User: The target is a DUF3575 domain-containing protein from an unclassified Alteromonas.

Target sequence: MMKKLTLGLSALICIPCIATADGFDFSLSGGFPFLITPTVSTTHDGIEYYANLKIGLDGGLSLGAEKQYGNHVYGVFIGAVGARKTEFSCFDNDECDFILFEFEEKTTQGIGLSYEYRFNSTRDGWAFRLEGGYGEESRHNEKRFDGNVQIVYHF

Starting minibinder: HKKKKKLKKLEKKLKKVLKKVKKYLLLQTISGIILTIMGAPSIEEAKKNGAPEAVIKGIIGTVILHSEDEINTYKFMKKVEKKLKEVQKQL

Modelled complex:
Amino acid sequence: MMKKLTLGLSALICIPCIATADGFDFSLSGGFPFLITPTVSTTHDGIEYYANLKIGLDGGLSLGAEKQYGNHVYGVFIGAVGARKTEFSCFDNDECDFILFEFEEKTTQGIGLSYEYRFNSTRDGWAFRLEGGYGEESRHNEKRFDGNVQIVYHF
Amino acid sequence: HKKKKKLKKLEKKLKKVLKKVKKYLLLQTISGIILTIMGAPSIEEAKKNGAPEAVIKGIIGTVILHSEDEINTYKFMKKVEKKLKEVQKQL
Repeated sequence: MMKKLTLGLSALICIPCIATADGFDFSLSGGFPFLITPTVSTTHDGIEYYANLKIGLDGGLSLGAEKQYGNHVYGVFIGAVGARKTEFSCFDNDECDFILFEFEEKTTQGIGLSYEYRFNSTRDGWAFRLEGGYGEESRHNEKRFDGNVQIVYHF
Repeated sequence: HKKKKKLKKLEKKLKKVLKKVKKYLLLQTISGIILTIMGAPSIEEAKKNGAPEAVIKGIIGTVILHSEDEINTYKFMKKVEKKLKEVQKQL
């Protein structure tokens, strides 16, 4: 079947609203520290390849591959592993020479492992997801372990 | 004099931080409503399908972590609001 790729403009604006072409799947998750994570995936030879955008105060992109064995899904990814907030210091202290008010989040970017439990042995429906890994936060260039947790719905 | 200029500069920074915190808190509230409304069906479905107890605890823990983060954000917002009000009274 010949399909025009001229739908790119609509897909860029409403990717979650447009059913993906044959072989593409969509899911949406929420959790901590990333609040909302849309994911687009495709399966080839039993391996699910995905890209997602982890949305939070700082957030980040991830690219990964994973494989389902019964209700269990194991994978690897690169990108956003976790995030940690930095909040104001000297906020309630009148004796501080410098009054600094910051509200920032610093994403840990690196390599991670993923585990997902799907409530059904198929991809569709609810799942619980854990991710953990090792990376670097950009502001301080410090390497660290980090992670995130998600409640996932696969469309 | 110099103190008043420093206070106006601090006021401007506090307003910027407050705006950022309020935007994030709004996003947290939206995502929190989604997690809460969907959490009970998710737990019910997990129990129905015989999910391990660890998975059910993980779902509950995810909601709790999100909620604690939102409470902390709210508390920070209130501290910024209080300081902004104090600075404005000195102007």

Expert: Every structure and binding effect discussed here is a computed prediction, not a measurement.

User: Binder K83, in helix 2, rests on target I99 and F101. Can you tell me whether K83H damages the interface?

Expert: No, predicted binding holds. Histidine keeps both partners and adds target F91, apparently to little benefit. The starting design remains the baseline.

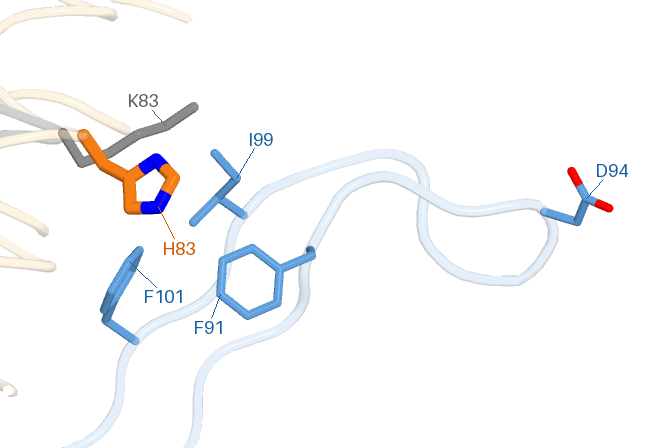
K83H beside target F91, I99 and F101, with the old side chain gray, the new one orange and target residues blue. Here and below, any dashes link polar atoms that lie close in one sampled model; the description keeps to bonds found in a majority of the models.

User: In binder helix 1, V17 touches target F101, E45 touches F119 and W126, and N49 touches F119. Estimate whether V17L/E45Q/N49S improves, impairs or maintains binding.

Expert: It likely maintains predicted binding. Each replacement keeps its predecessor's partners, which may explain why so little changes. The baseline stays.

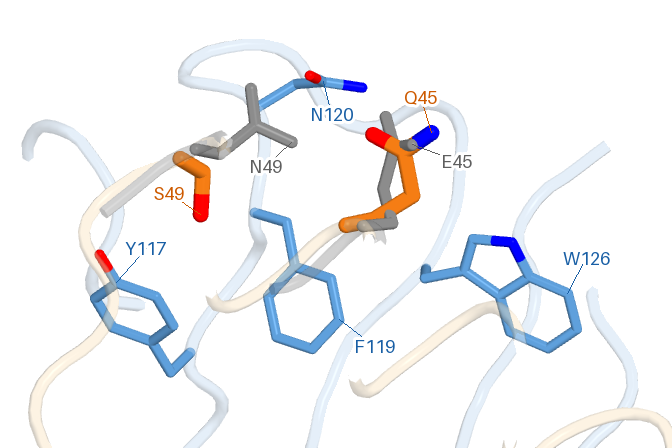
E45Q and N49S near target F119, N120 and W126.

User: In binder helix 2, I59 sits against target F119, F128 and I151. D69 touches target F32 and forms a salt bridge with K85, while binder K79 touches F91 and pairs with D92. How does I59M/D69E/K79Q change affinity?

Expert: It lowers predicted affinity, so the mutant is dropped. M59 and E69 keep the old contacts, but Q79 loses the salt bridge and only grazes target F91. That loss could contribute, as could the longer, more flexible side chains at 59 and 69, but the effects can't be separated.

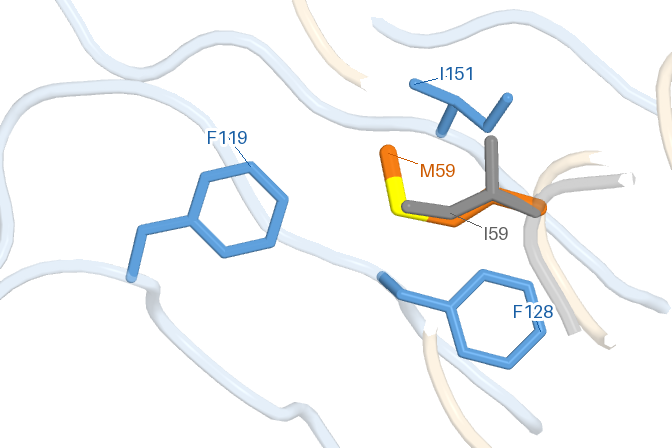
I59M among target F119, F128 and I151.

User: Rate K13N/D69T/N72D. Binder K13, in helix 1, brushes target L100 and F101, and N72, in helix 2, brushes E87. Binder D69 has its contacts with F32 and K85.

Expert: Harmful, the predictions suggest, and it isn't kept. N13 has no steady partner, and D72 only skims target K85. T69 still touches target F32, but its backbone hydrogen-bonds to K85 in place of the salt bridge. Losing that charge pair is a plausible cost, though unproven here.

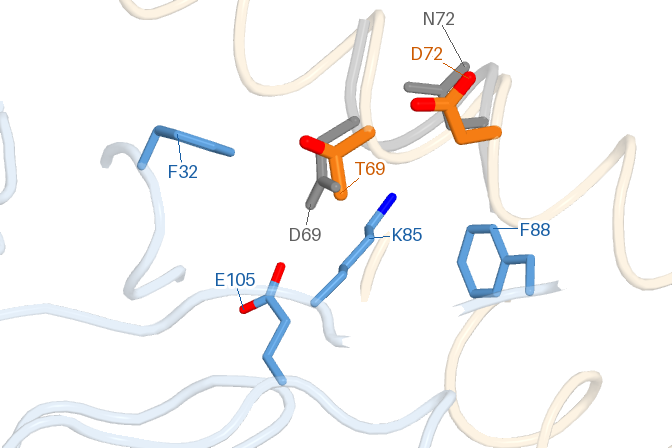
D69T and N72D near target F32, K85, F88 and E105.

User: Binder L27, in helix 1, lies on target L35. Binder E45 meets F119 and W126, and I59 meets F119, F128 and I151. Does L27V/E45K/I59V damage the interface?

Expert: No, binding is expected to hold. V27 keeps target L35, V59 keeps F128 and I151, and K45 leaves its aromatic partners to brush N120. Binder N49 gains a hydrogen bond to the backbone of target F119, perhaps offsetting the losses. The baseline is unchanged.

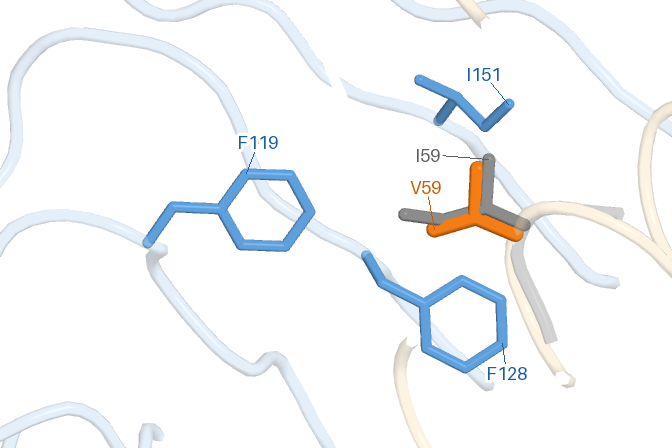
I59V with target F119, F128 and I151.

User: Binder V17 touches target F101, S42 in helix 1 touches W126, and K79 contacts F91 and D92. Estimate the effect of V17L/S42A/K79F.

Expert: It likely maintains modelled binding and isn't adopted. L17 adds target F103, A42 stays on W126, and F79 lies against F91 and F101. The extra hydrophobic contact may make up for the lost salt bridge to D92.

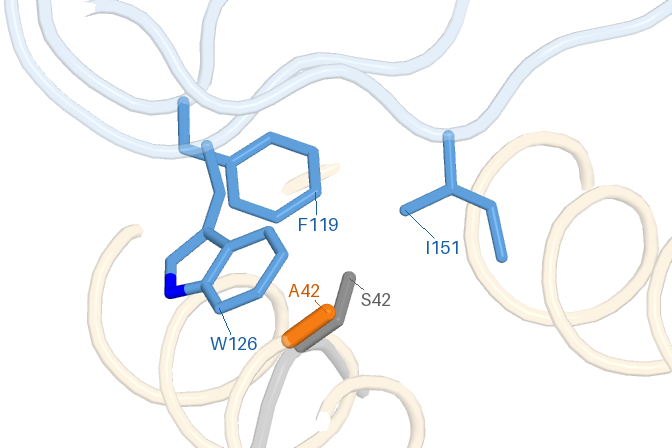
S42A near target F119, W126 and I151.

User: Binder F76, in helix 2, covers target E87, F88 and F103. How does F76S change affinity?

Expert: It leaves predicted affinity about the same. Serine hardly reaches target F103, and binder L14, K79 and K83 also lose contacts. The contacts don't explain why this is tolerated. The baseline keeps F76.

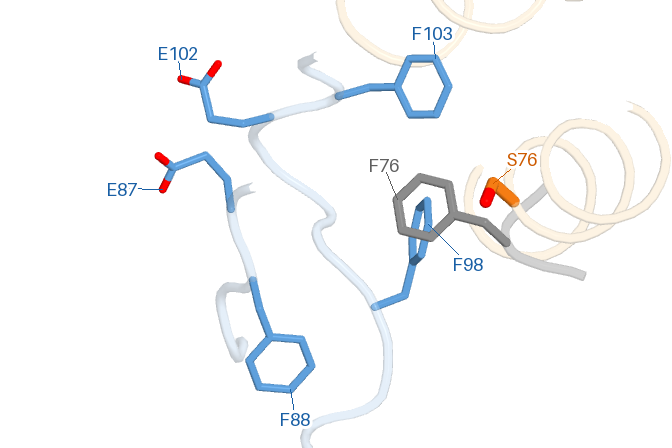
F76S near target E87, F88 and F103.

User: Rate Q28I. Binder Q28, in helix 1, leans on target L35.

Expert: Neutral, by prediction. Isoleucine suits a leucine neighbor chemically, but it finds no further partner, so it seems to add little. Q28 stays.

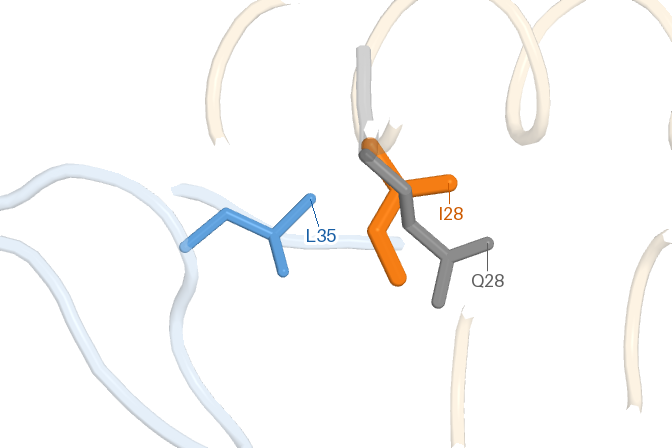
Q28I beside target L35.

User: Binder V55, early in helix 2, touches target Y117 and F128. Would V55F damage the interface?

Expert: No, it is predicted to benefit binding. Phenylalanine keeps both partners and extends to target Y115 and F119. Binder E45 also gains hydrogen bonds to target N120 and the W126 backbone, although binder I59 loses F128. The larger hydrophobic side chain probably covers this aromatic patch better than valine. This mutant becomes the baseline.

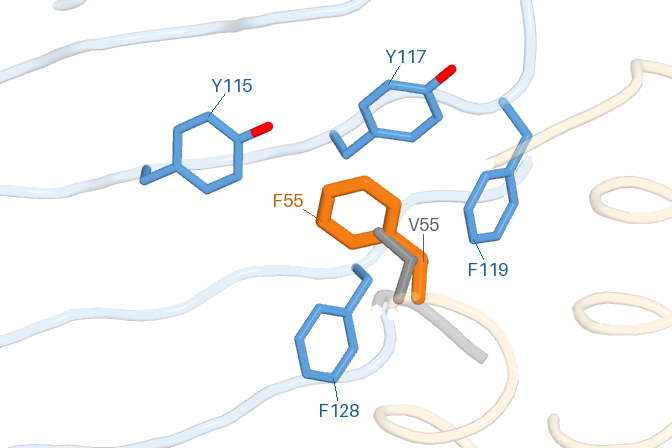
V55F among target Y115, Y117, F119 and F128.

User: In this baseline, binder K83 touches target F91. Estimate what K83H does here.

Expert: It likely maintains predicted binding. H83 touches target F91 and F101, while binder K79 loses F91. As before, either residue seems adequate, and K83 stays.

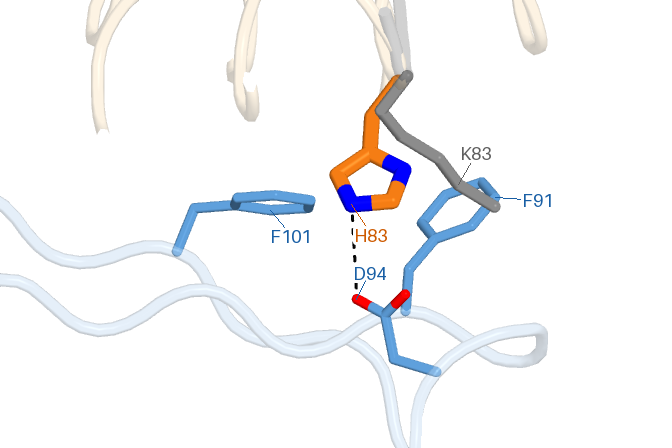
K83H near target F91, D94 and F101.

User: In binder helix 1, K6 grazes target D97 and P41 rests on W126. Binder N49 touches target F119 and hydrogen-bonds to its backbone and to N120. How does K6L/P41D/N49A change affinity?

Expert: It raises predicted affinity, and all three mutations enter the baseline. L6 settles on target F98, D41 stays against W126, and A49 keeps F119 without the hydrogen bonds. Leucine's new hydrophobic contact may help, and replacing proline and asparagine could steady the helix, but no single mutation can be credited.

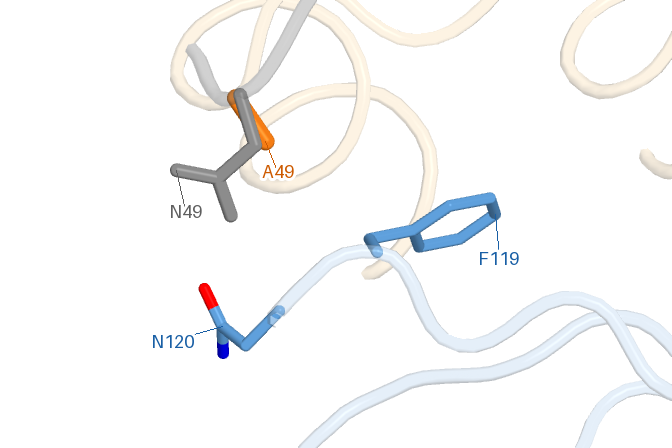
N49A beside target F119 and N120.

User: Binder F55 now lies against target Y115 and Y117. Rate F55I.

Expert: Most likely neutral in the model. Isoleucine gives up target Y115 but touches Y117 and F128, and binder I59 regains F128. A ring therefore seems unnecessary in this background, where a bulky aliphatic side chain serves about as well. The baseline keeps F55.

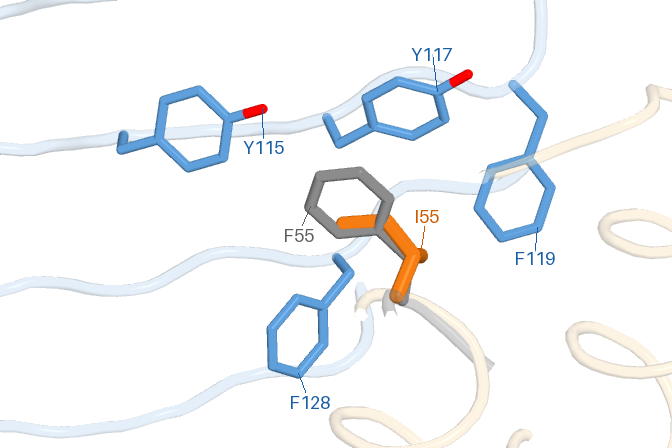
F55I among target Y115, Y117, F119 and F128.

User: Binder K13 rests on target L100. Does K13N alone damage the interface?

Expert: No, predicted binding holds. Asparagine only skims target F98, I99 and F101, so the lysine's contact appears dispensable. This hints that the earlier K13N/D69T/N72D setback came from position 69 or 72, though the background differs. K13 is retained.

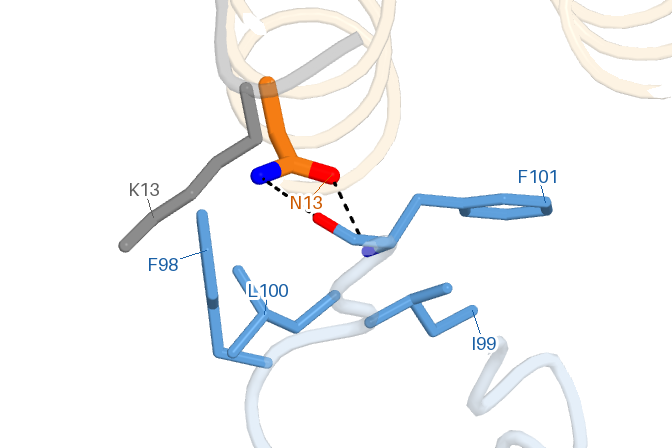
K13N near target F98, I99, L100 and F101.

User: Binder I59 contacts target F119 and I151. Estimate whether I59F improves, impairs or maintains binding.

Expert: It is predicted to impair binding severely, and it is discarded. Phenylalanine keeps both partners and adds target A127 and F128, while binder E45 loses its hydrogen bond to N120. F55I lost that bond at no evident cost, so a likelier cause is a ring too bulky for this spot. Touching more residues need not mean fitting better.

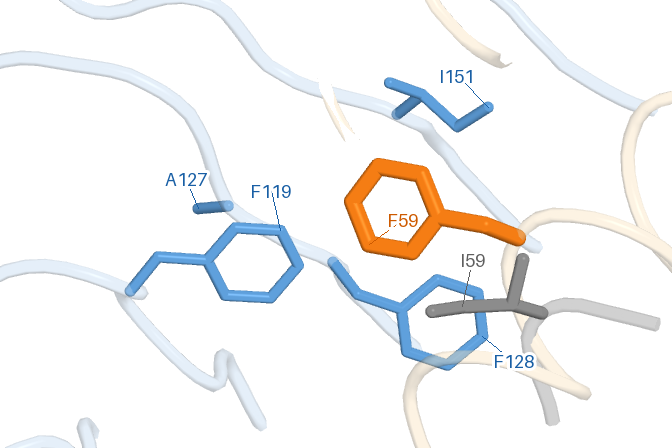
I59F among target F119, A127, F128 and I151.

User: Binder L10, in helix 1, makes only glancing contact with target F98. How does L10Q change affinity?

Expert: Predicted affinity is essentially unchanged. Glutamine lies against target I99, as binder K83 now does too. Leucine probably contributed little here, leaving room for a polar substitute. The baseline stands.

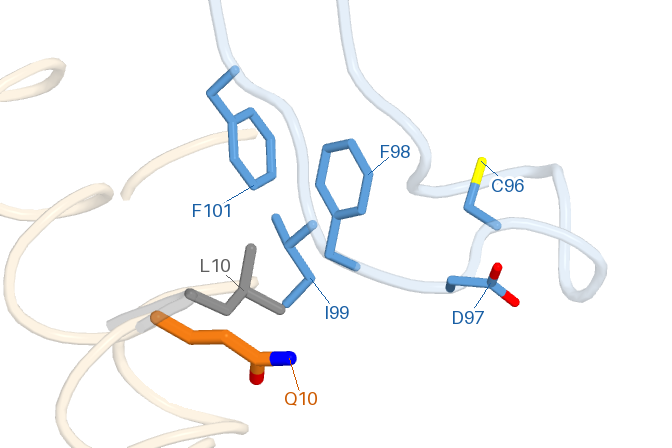
L10Q near target F98, I99 and F101.

User: Which design is best overall?

Expert: The strongest predicted binder carries K6L/P41D/N49A/V55F. It improves on the starting design, and its interface is modelled with confidence.

Its sequence: HKKKKLLKKLEKKLKKVLKKVKKYLLLQTISGIILTIMGADSIEEAKKAGAPEAFIKGIIGTVILHSEDEINTYKFMKKVEKKLKEVQKQL

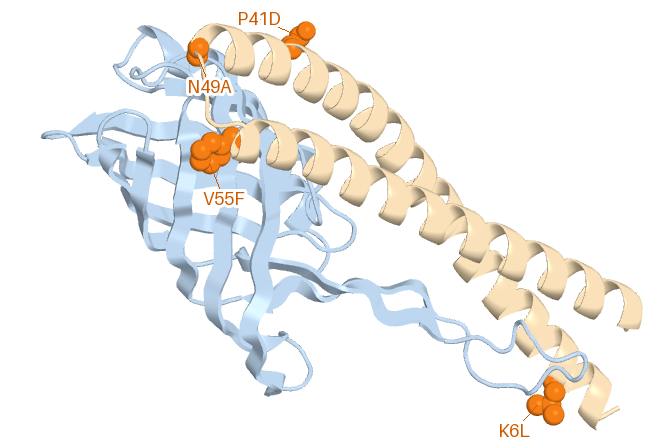
The final complex, with the target pale blue, the binder pale orange and side chains that differ from the start as orange spheres.

User: What does this target want from a binder?

Expert: The predictions favor well-fitted hydrophobic side chains along an aromatic-rich surface. The clearest preferences lie in binder helix 2. Position 55 favors a bulky hydrophobic residue against target Y117 and its neighbors: phenylalanine beats valine, and isoleucine matches phenylalanine in the later baseline. Position 59, against target F119 and I151, favors isoleucine, with valine tolerated in a combined mutant. Avoid phenylalanine there, and treat methionine as doubtful.

Binder D69, paired with target K85, is prudent to keep. Both mutants that replaced it fared worse, though each carried other mutations and glutamate preserved the salt bridge. In helix 1, the predictions favor L6, D41 and A49 as a set, facing target F98, W126 and F119 respectively.

Binder Y24 on target L35, L57 and F103, binder L35 and T62 around target G31 and I151, and binder M38 on target W126 also carry the modelled interface, but their preferences are untested. Binder positions 10, 13, 28, 76 and 83 each accept a substitution with little predicted change, so the models reward the right fit at 55 and 59 more than added contact at those sites.